The target is a helix-turn-helix domain-containing protein from Desulfovibrio.

Target sequence: MEIAFPEAYARILEATGCDGQADLAQELGIPQALISDSRRRGEIRAEILLALLEQFAFAPHWICTGEGQRHFNALDQLQKINGYLKEKLENARSRFVSTQAHEGGSNE

Starting antibody Fv, numbered sequentially along each chain: VH: QVQLVQSGAEVKKPGSSVKVSCKASGYSPAIPTINWVRQAPGQGLEWIGQIFLLFGRTNYNAKFQGRVTITVDKSTTTAYMELSSLRSEDTAVYFCAGRSRDLRGQSMDYWGQGTTVTVSS VL: DIQMTQSPSSLSASVGDRVTITCKASQDISKRLAWYQQKPGKAPKFLIYYADKLYWGVPDRFSGSGSGTDFTLTISSLQPEDFATYFCQQSYNLPFTFGQGTKLEIK

Predicted starting complex, target first:
């Protein structure tokens, strides 16, 4: 995976709302040294990516590249798919047994 | 709307255990952390611990270390808090509380309705 | 553990009053402070995070301020529905801790 580190670091600060390295370390609950080391090497340490994923659900691919979905959303996608499937099954059941179709899935 | 739905009230004897469940109701795509907080009658709030849902990593208040276990069933998106060796002072309302993924800090913006646990001698 | 001390423990005020509740941390917690409202028999309701950020859907008569050790919650014009107990909570270090609460009574 190719990483443009300065852009990725700026993305982390913007996405977390942090003002800098010390603020980010406190926000993630990780040693500031991990962030210092990442900056010095120009590489995002795995520990930082895992903390962002675990605590904010930020997708590692999006963090590293700016591409794709901002959030790791396996549960989100499963819930959206489940809502969609419920709607489709209710609509199909409605047509089969003359039951009215339901509204679409809810984000509420 | 995100809603955390907890299991019902429990009456327990001293020395037993209780397991309280907490499940997201409706569409709830982004609560990466569930906290457990209790409130004894007429008292303030006390943090018990937390679980990070993706990997199941936990942090416990040392006051409860050794008596509390927090778990998650990822297939049902249900968190559990089990408190063992119950005492009368464990009588409280137990809340689960989630932090949404977009919320700065470790604040708790979604709360379950609470589960009353009564430990009677 | 970080101790959070609220003052006053209780107060009475009239509809329309400006009310200020304070919270003091036993150490510097930066802005990692939240405020909650709780009515009897209910779960706490989230109001303010990161010391001064208003949560979505909370009336703008609520505001928070402070950094470090001294924090305030202000209600600019008290309404009848604001009768409740208010708690601060630090999220700087584990264990997370709450203030003892401030009971706001409306005359």
């Amino acid at each position: 995976m190719e990483i443009a580190f300065p852009e990725a670091y700026a993305r982390i600060l913007e996405a977390t709302g942090c003002d800098g390295q010390a603020d980010l370390a406190q926000e993630l609950g990780i040693p500031q040294a991990l962030i210092s080391d990442s900056r010095r090497r120009g590489e995002i340490r795995a520990e930082i990516l895992l903390a962002l994923l675990e605590q904010f659900a930020f997708a590692p691919h999006w963090i590293c590249t700016g591409e794709g979905q901002r959030h790791f959303n396996a549960l989100d996608q499963l819930q959206k798919i489940n809502g969609y499937l419920k709607e489709k099954l209710e609509n199909a059941r409605s047509r089969f047994v003359s039951t009215q179709a339901h509204e679409g899935g809810s984000n509420e | 709307q995100v809603q955390l739905v907890q299991s019902g009230a429990e009456v327990k004897k001293p020395g037993s255990s209780v397991k309280v469940s907490c499940k997201a109701s409706g569409y709830s795509p982004a609560i990466p952390t569930i906290n457990w907080v209790r409130q004894a009658p007429g008292q303030g709030l006390e943090w018990i611990g937390q679980i990070f849902l993706l990997f199941g990593r936990t942090n416990y208040n040392a006051k409860f270390q050794g008596r509390v276990t927090i778990t998650v069933d990822k297939s049902t998106t249900t968190a559990y808090m089990e408190l063992s060796s119950l005492r009368s002072e464990d009588t409280a309302v137990y809340f689960c509380a989630g932090r949404s993924r977009d919320l700065r800090g470790q604040s708790m913006d979604y709360w379950g309705q609470g589960t009353t646990v009564t430990v009677s001698s | 553990d970080i101790q959070m001390t609220q003052s006053p423990s209780s107060l009475s005020a009239s509809v329309g009053d400006r009310v200020t509740i304070t919270c003091k941390a036993s150490q510097d917690i930066s802005k990692r402070l939240a405020w909650y409202q709780q009515k009897p028999g209910k779960a706490p309701k989230f109001l303010i995070y990161y010391a001064d950020k208003l949560y979505w859907g909370v009336p703008d008569r609520f505001s928070g301020s402070g950094s470090g050790t001294d924090f305030t919650l202000t209600i600019s014009s008290l309404q009848p529905e604001d009768f409740a107990t208010y708690f601060c909570q630090q999220s700087y270090n584990l264990p997370f801790t709450f203030g003892q609460g401030t009971k706001l009574e409306i005359k």

All structures and binding effects described here are predictions, and none has been measured.

## Mutant 1

Problem: With the starting design as the parent, what do VH P29A and VH R104D do together?

Solution: The mutant ranks far lower and yields no reliable bound model. In the parent, VH R104 forms salt bridges with target D23 and E27, hydrogen-bonds to the G17 backbone and rests against G17 and C18. Aspartate would bring a negative charge to this acidic patch. That is the likelier cause, since VH P29 has no stable contact, but the changes are not separated.

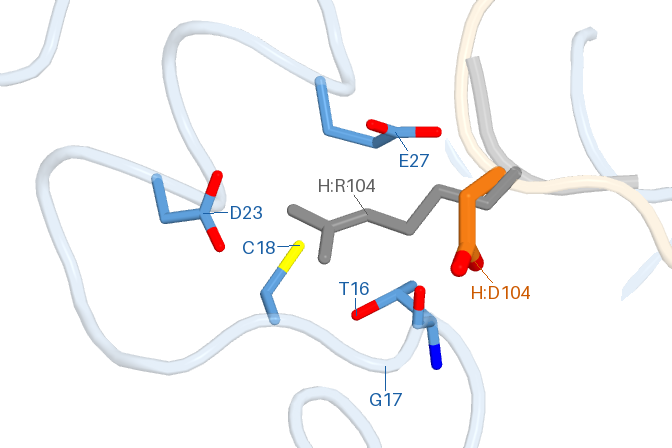
VH R104D is overlaid on the parent's pose near target G17, C18, D23 and E27, with the old side chain gray, the new one orange and the target blue. The close-ups each come from a single predicted structure, whose polar contacts are dashed; the description keeps to bonds found in a majority of the models.

## Mutant 2

Problem: How does VL R32G, in CDR-L1, compare with the parent?

Solution: It is expected to hurt binding. The arginine pairs with target D23 and E27, hydrogen-bonds to the D23 backbone and lies against Q26 and E27, whereas glycine only grazes Q26. The antibody shifts, and VL Y92 loses its backbone hydrogen bond to Q26. VH R99 and Q106 pick up contacts with E27, apparently too little to replace the missing side chain.

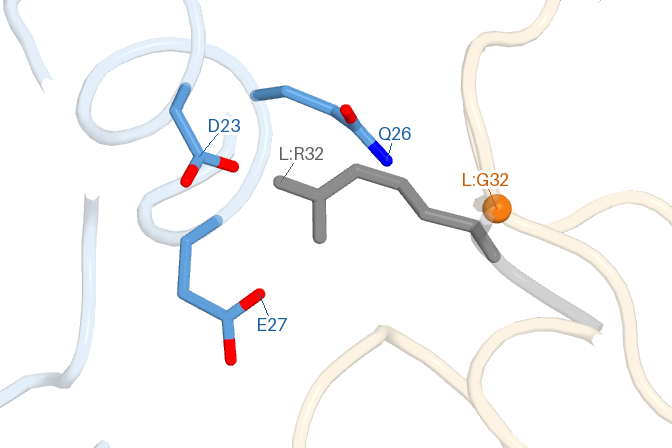
VL R32G is shown beside target D23, Q26 and E27.

## Mutant 3

Problem: What happens with VL R32Y?

Solution: This mutant ranks higher and becomes the parent. The salt bridges go and the pose moves, but tyrosine still lies against target Q26 and E27, and it hydrogen-bonds to both the side chain and backbone of E27. Taken with the glycine result, this suggests that the position benefits from a large side chain with a polar group and does not require a positive charge.

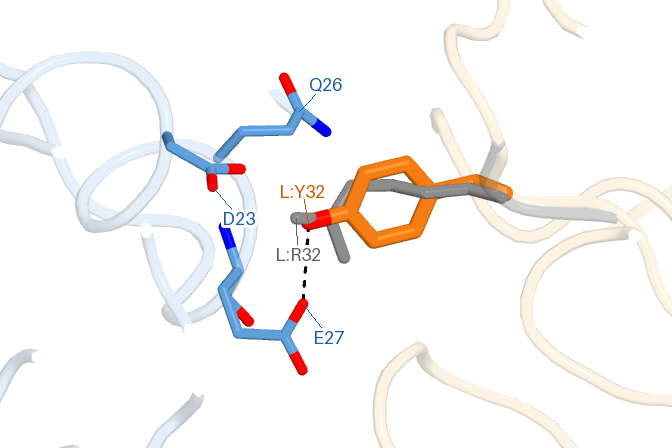
VL R32Y is shown with target D23, Q26 and E27.

## Mutant 4

Problem: What is the effect of pairing VH P32T in CDR-H1 with VH Q106H in CDR-H3?

Solution: The pair is expected to help, and both changes pass into the parent. Threonine keeps proline's contact with target Q55 and adds a hydrogen bond to its backbone, which proline cannot donate. As the pose adjusts, histidine trades the glutamine's hydrogen bond with Q55 for one with the E27 backbone. Either change, or both, could account for the gain.

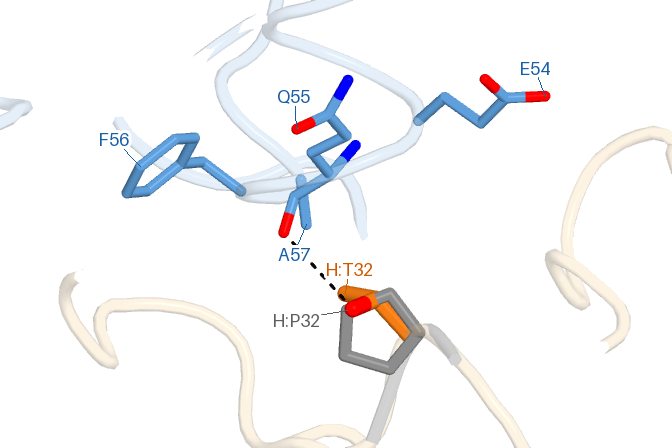
VH P32T is shown near target E54, Q55, F56 and A57.

## Mutant 5

Problem: How does the design fare with VH R101I and VH R104S, both in CDR-H3?

Solution: It ranks far below the parent. VH R101 lies against target F56, A57 and H71, and isoleucine keeps only H71. Serine at 104 loses the salt bridges to D23 and E27 and the bond to the G17 backbone, merely brushing T16, E27 and F56. In the shifted pose, VL Y32 and Y50 hydrogen-bond to D23. The lost salt bridges probably matter most, though both changes remove contacts.

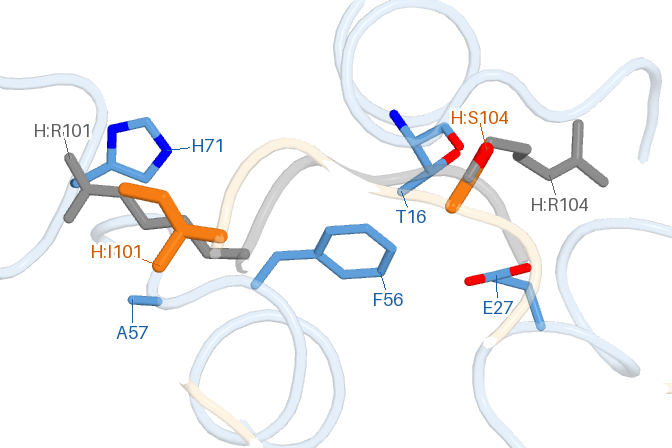
VH R101I and R104S are shown with target T16, E27, F56, A57 and H71.

## Mutant 6

Problem: What does VH R104I do alone?

Solution: It is expected to hurt greatly, and no dependable pose emerges. Isoleucine can offer a greasy surface, but it has neither the charge to pair with target D23 and E27 nor a side-chain donor for the G17 backbone. This single change shows that replacing R104 can be enough to explain the large drops in mutants 1 and 5.

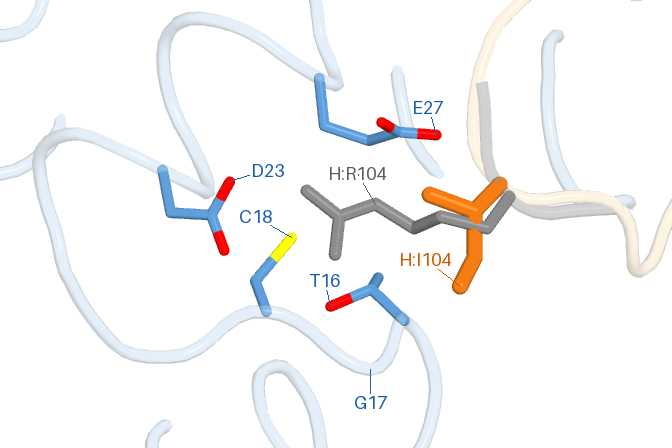
VH R104I is overlaid on the parent's pose near target G17, C18, D23 and E27.

## Mutant 7

Problem: Where does VH T32I rank against the parent?

Solution: It ranks lower. Isoleucine is branched like threonine and still touches target Q55, but it has no hydroxyl and the hydrogen bond to the Q55 backbone disappears. The pose shifts, and VL Y50 gains a bond to D23. The result suggests that the small polar side chain is useful here, although the extra bulk may also count against isoleucine.

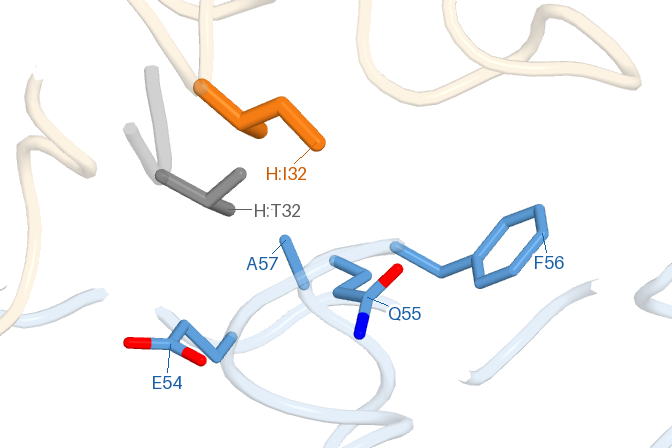
VH T32I is shown near target E54, Q55, F56 and A57.

## Mutant 8

Problem: What follows from VH L54V and VH F55M in CDR-H2?

Solution: Together they are expected to hurt. In the parent, VH L54 contacts target L53 and F72, while VH F55 covers L50, L53 and E54. The shorter valine reaches only L53, and methionine makes just glancing contact with L50 and E54 as the pose moves. This largely hydrophobic patch seems to prefer fuller coverage, though the cost cannot be divided between the changes.

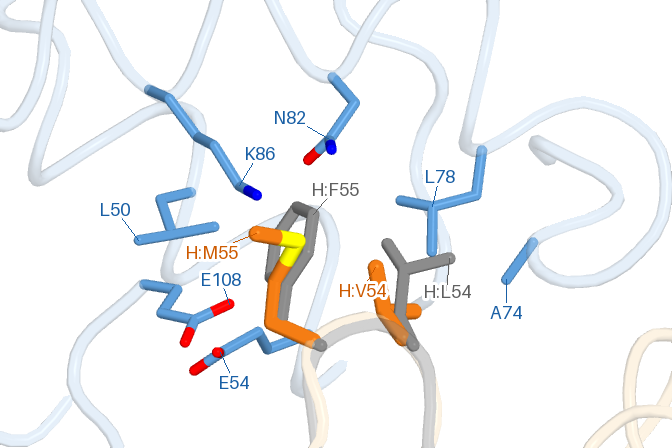
VH L54V and F55M are shown with nearby target residues, including L50 and E54.

## Mutant 9

Problem: How does VH R101P affect the design?

Solution: It ranks about level with the parent, which is retained. Proline keeps the contact with target F56 but gives up A57 and H71, while VH R104 gains contact with G17. The arginine at 101 forms no salt bridge, which may explain why it is easier to replace than the one at 104.

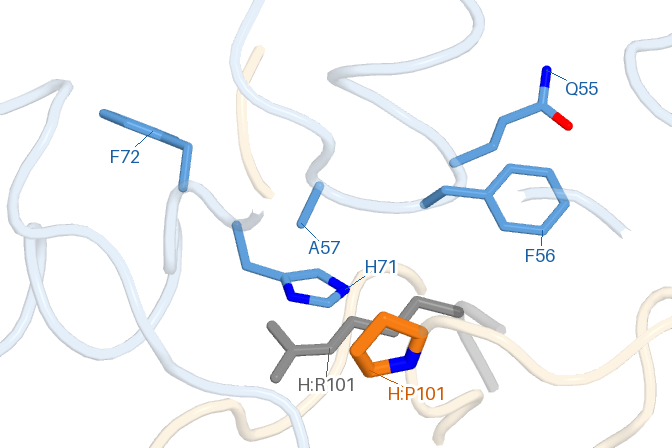
VH R101P is shown near target F56, A57 and H71.

## Mutant 10

Problem: What comes of combining VH R57Y in CDR-H2 with VL Y50D in CDR-L2?

Solution: The combination ranks much lower. VH 57 loses its salt bridge with target E54, and the tyrosine meets target P31 instead. VH F52 likewise leaves E54 and Q55 for L28 and G29, so the antibody sits differently. VL Y50 only skims target D23, and the aspartate makes no lasting contact. The broken salt bridge and repulsion from D23 are both plausible causes.

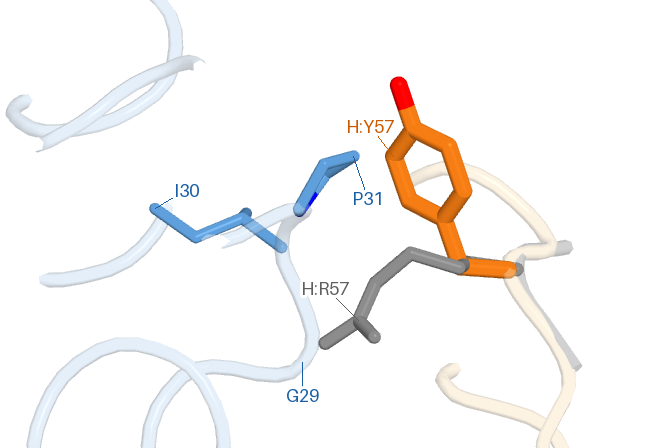
VH R57Y is shown with target G29, I30 and P31.

## Mutant 11

Problem: What do VH R101Y and VH G105S do as a pair?

Solution: They are expected to make little difference, and neither is kept here. Tyrosine holds on to target F56 and H71 but not A57, and serine preserves the glycine's backbone hydrogen bond to E27. With a shift in pose, VH R104 gains contact with F56 and VH D102 loses its bond to H71. The changes could each be neutral, or they could offset one another.

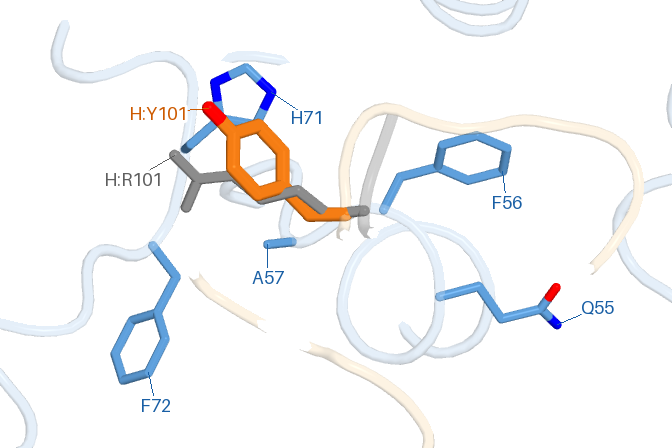
VH R101Y is shown near target F56, A57 and H71.

## Mutant 12

Problem: What is the effect of VH Y27A in CDR-H1?

Solution: The ranking barely moves, so the parent stays. Neither tyrosine nor alanine makes a persistent contact with the target. Even a large aromatic residue in a CDR may contribute little to predicted binding when it lies outside the interface.

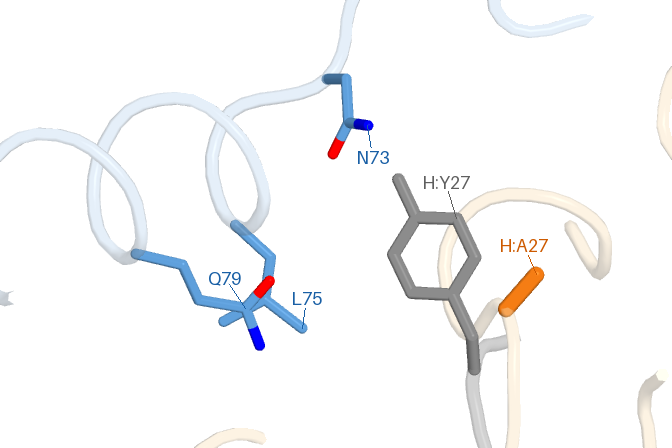
VH Y27A is shown with target N73, L75 and Q79.

## Mutant 13

Problem: How does VH D102L, in CDR-H3, compare with the parent?

Solution: The two rank about equally, and the change is not adopted. Aspartate hydrogen-bonds to target H71, while leucine finds no stable partner. The bond therefore seems to be worth little, perhaps because water can satisfy both groups about as well.

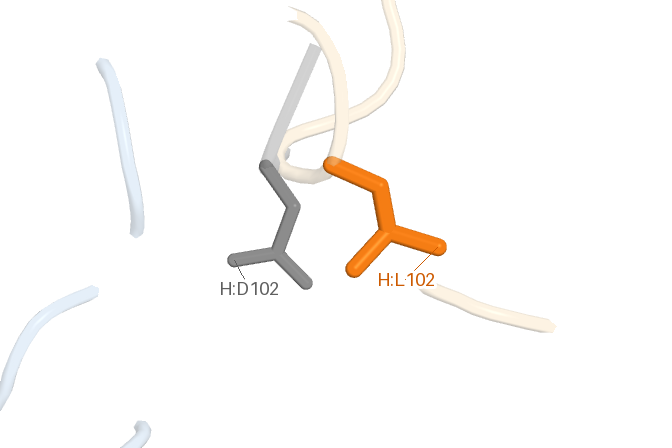
VH D102L is shown with no target residue near enough to be drawn.

## Mutant 14

Problem: What does VH G105S do alone?

Solution: It is expected to help, and this mutant becomes the parent. The backbone hydrogen bond to target E27 is unchanged, so the visible differences lie nearby. VH R104 gains contact with F56, and VH R99 now rests against Q55 and bonds to its side chain instead of its backbone. Serine is less flexible than glycine and may steady the loop. In hindsight, R101Y may have masked this benefit in mutant 11.

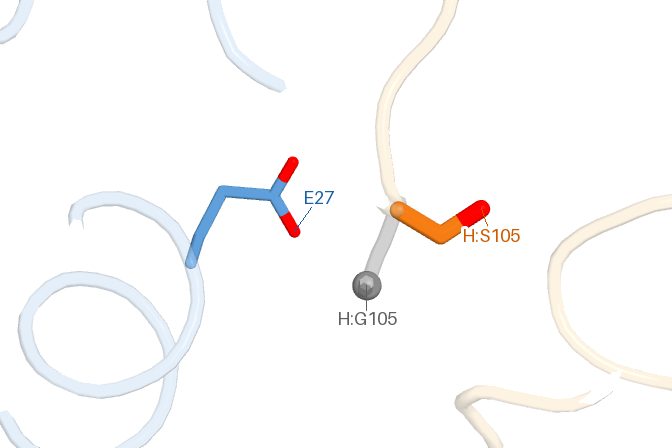
VH G105S is shown beside target E27.

## Mutant 15

Problem: What happens when VH L103K is combined with VH R104Q?

Solution: The mutant ranks far lower, with no trustworthy bound model. VH L103 has only marginal contact with target F56, whereas VH R104 engages G17, C18, D23, E27 and F56. Glutamine can donate hydrogen bonds but is shorter and uncharged, and a lysine next door does not rescue the design. This fits the other R104 replacements, although L103K may add its own cost.

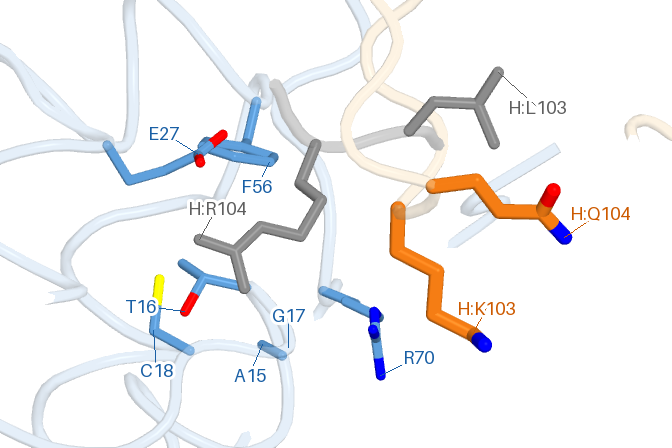
VH L103K and R104Q are overlaid on the parent's pose near target G17, C18, E27 and F56.

## Mutant 16

Problem: How does the design respond to VH T32K?

Solution: The change is expected to hurt severely, and no pose can be assigned with confidence. Threonine sits against target Q55 and F56 and hydrogen-bonds to the Q55 backbone. Lysine is also a donor, but its long, charged side chain probably cannot fit the same space. Together with isoleucine, it points to a site suited to a compact polar residue.

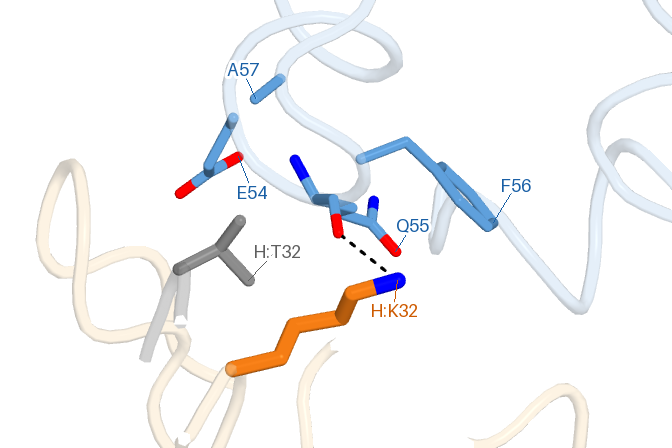
VH T32K is shown near target E54, Q55, F56 and A57.

## What the predictions favor

The best design is mutant 14, which carries VL R32Y with VH P32T, G105S and Q106H. It ranks far above the starting design, and its interface is modelled with confidence.

Final sequence: VH: QVQLVQSGAEVKKPGSSVKVSCKASGYSPAITTINWVRQAPGQGLEWIGQIFLLFGRTNYNAKFQGRVTITVDKSTTTAYMELSSLRSEDTAVYFCAGRSRDLRSHSMDYWGQGTTVTVSS VL: DIQMTQSPSSLSASVGDRVTITCKASQDISKYLAWYQQKPGKAPKFLIYYADKLYWGVPDRFSGSGSGTDFTLTISSLQPEDFATYFCQQSYNLPFTFGQGTKLEIK

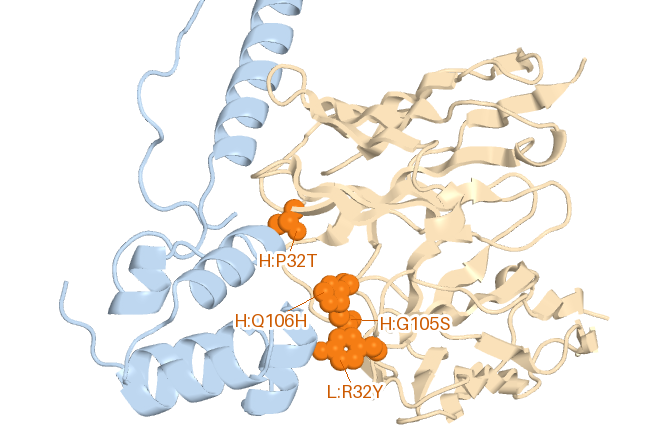
The final complex is shown with the target pale blue, the antibody pale orange and the side chains that differ from the start as orange spheres.

At the target's acidic patch, D23 and E27, the predictions favor arginine at VH 104, where it also reaches the G17 backbone. Every mutant lacking it ranks far lower. Beside it, they favor tyrosine at VL 32 against Q26 and E27, serine at VH 105, and histidine at VH 106, though that histidine is only tested together with P32T.

Around target Q55, they favor a small hydrogen-bond donor, threonine, at VH 32, with VH F52 and R99 alongside. The surface formed by target L50, L53 and F72 appears to suit the large hydrophobic VH L54 and F55, while VH R57 pairs with target E54. The evidence for these three comes from double changes. VH 27, 101 and 102 each tolerate a substitution without a clear gain.

The predictions argue against replacing VH R104, stripping the side chain from VL 32, or putting isoleucine or lysine at VH 32. Less certainly, they also disfavor reducing the hydrophobic coverage from CDR-H2, giving up the salt bridge to target E54, or adding negative charge near target D23 and E27.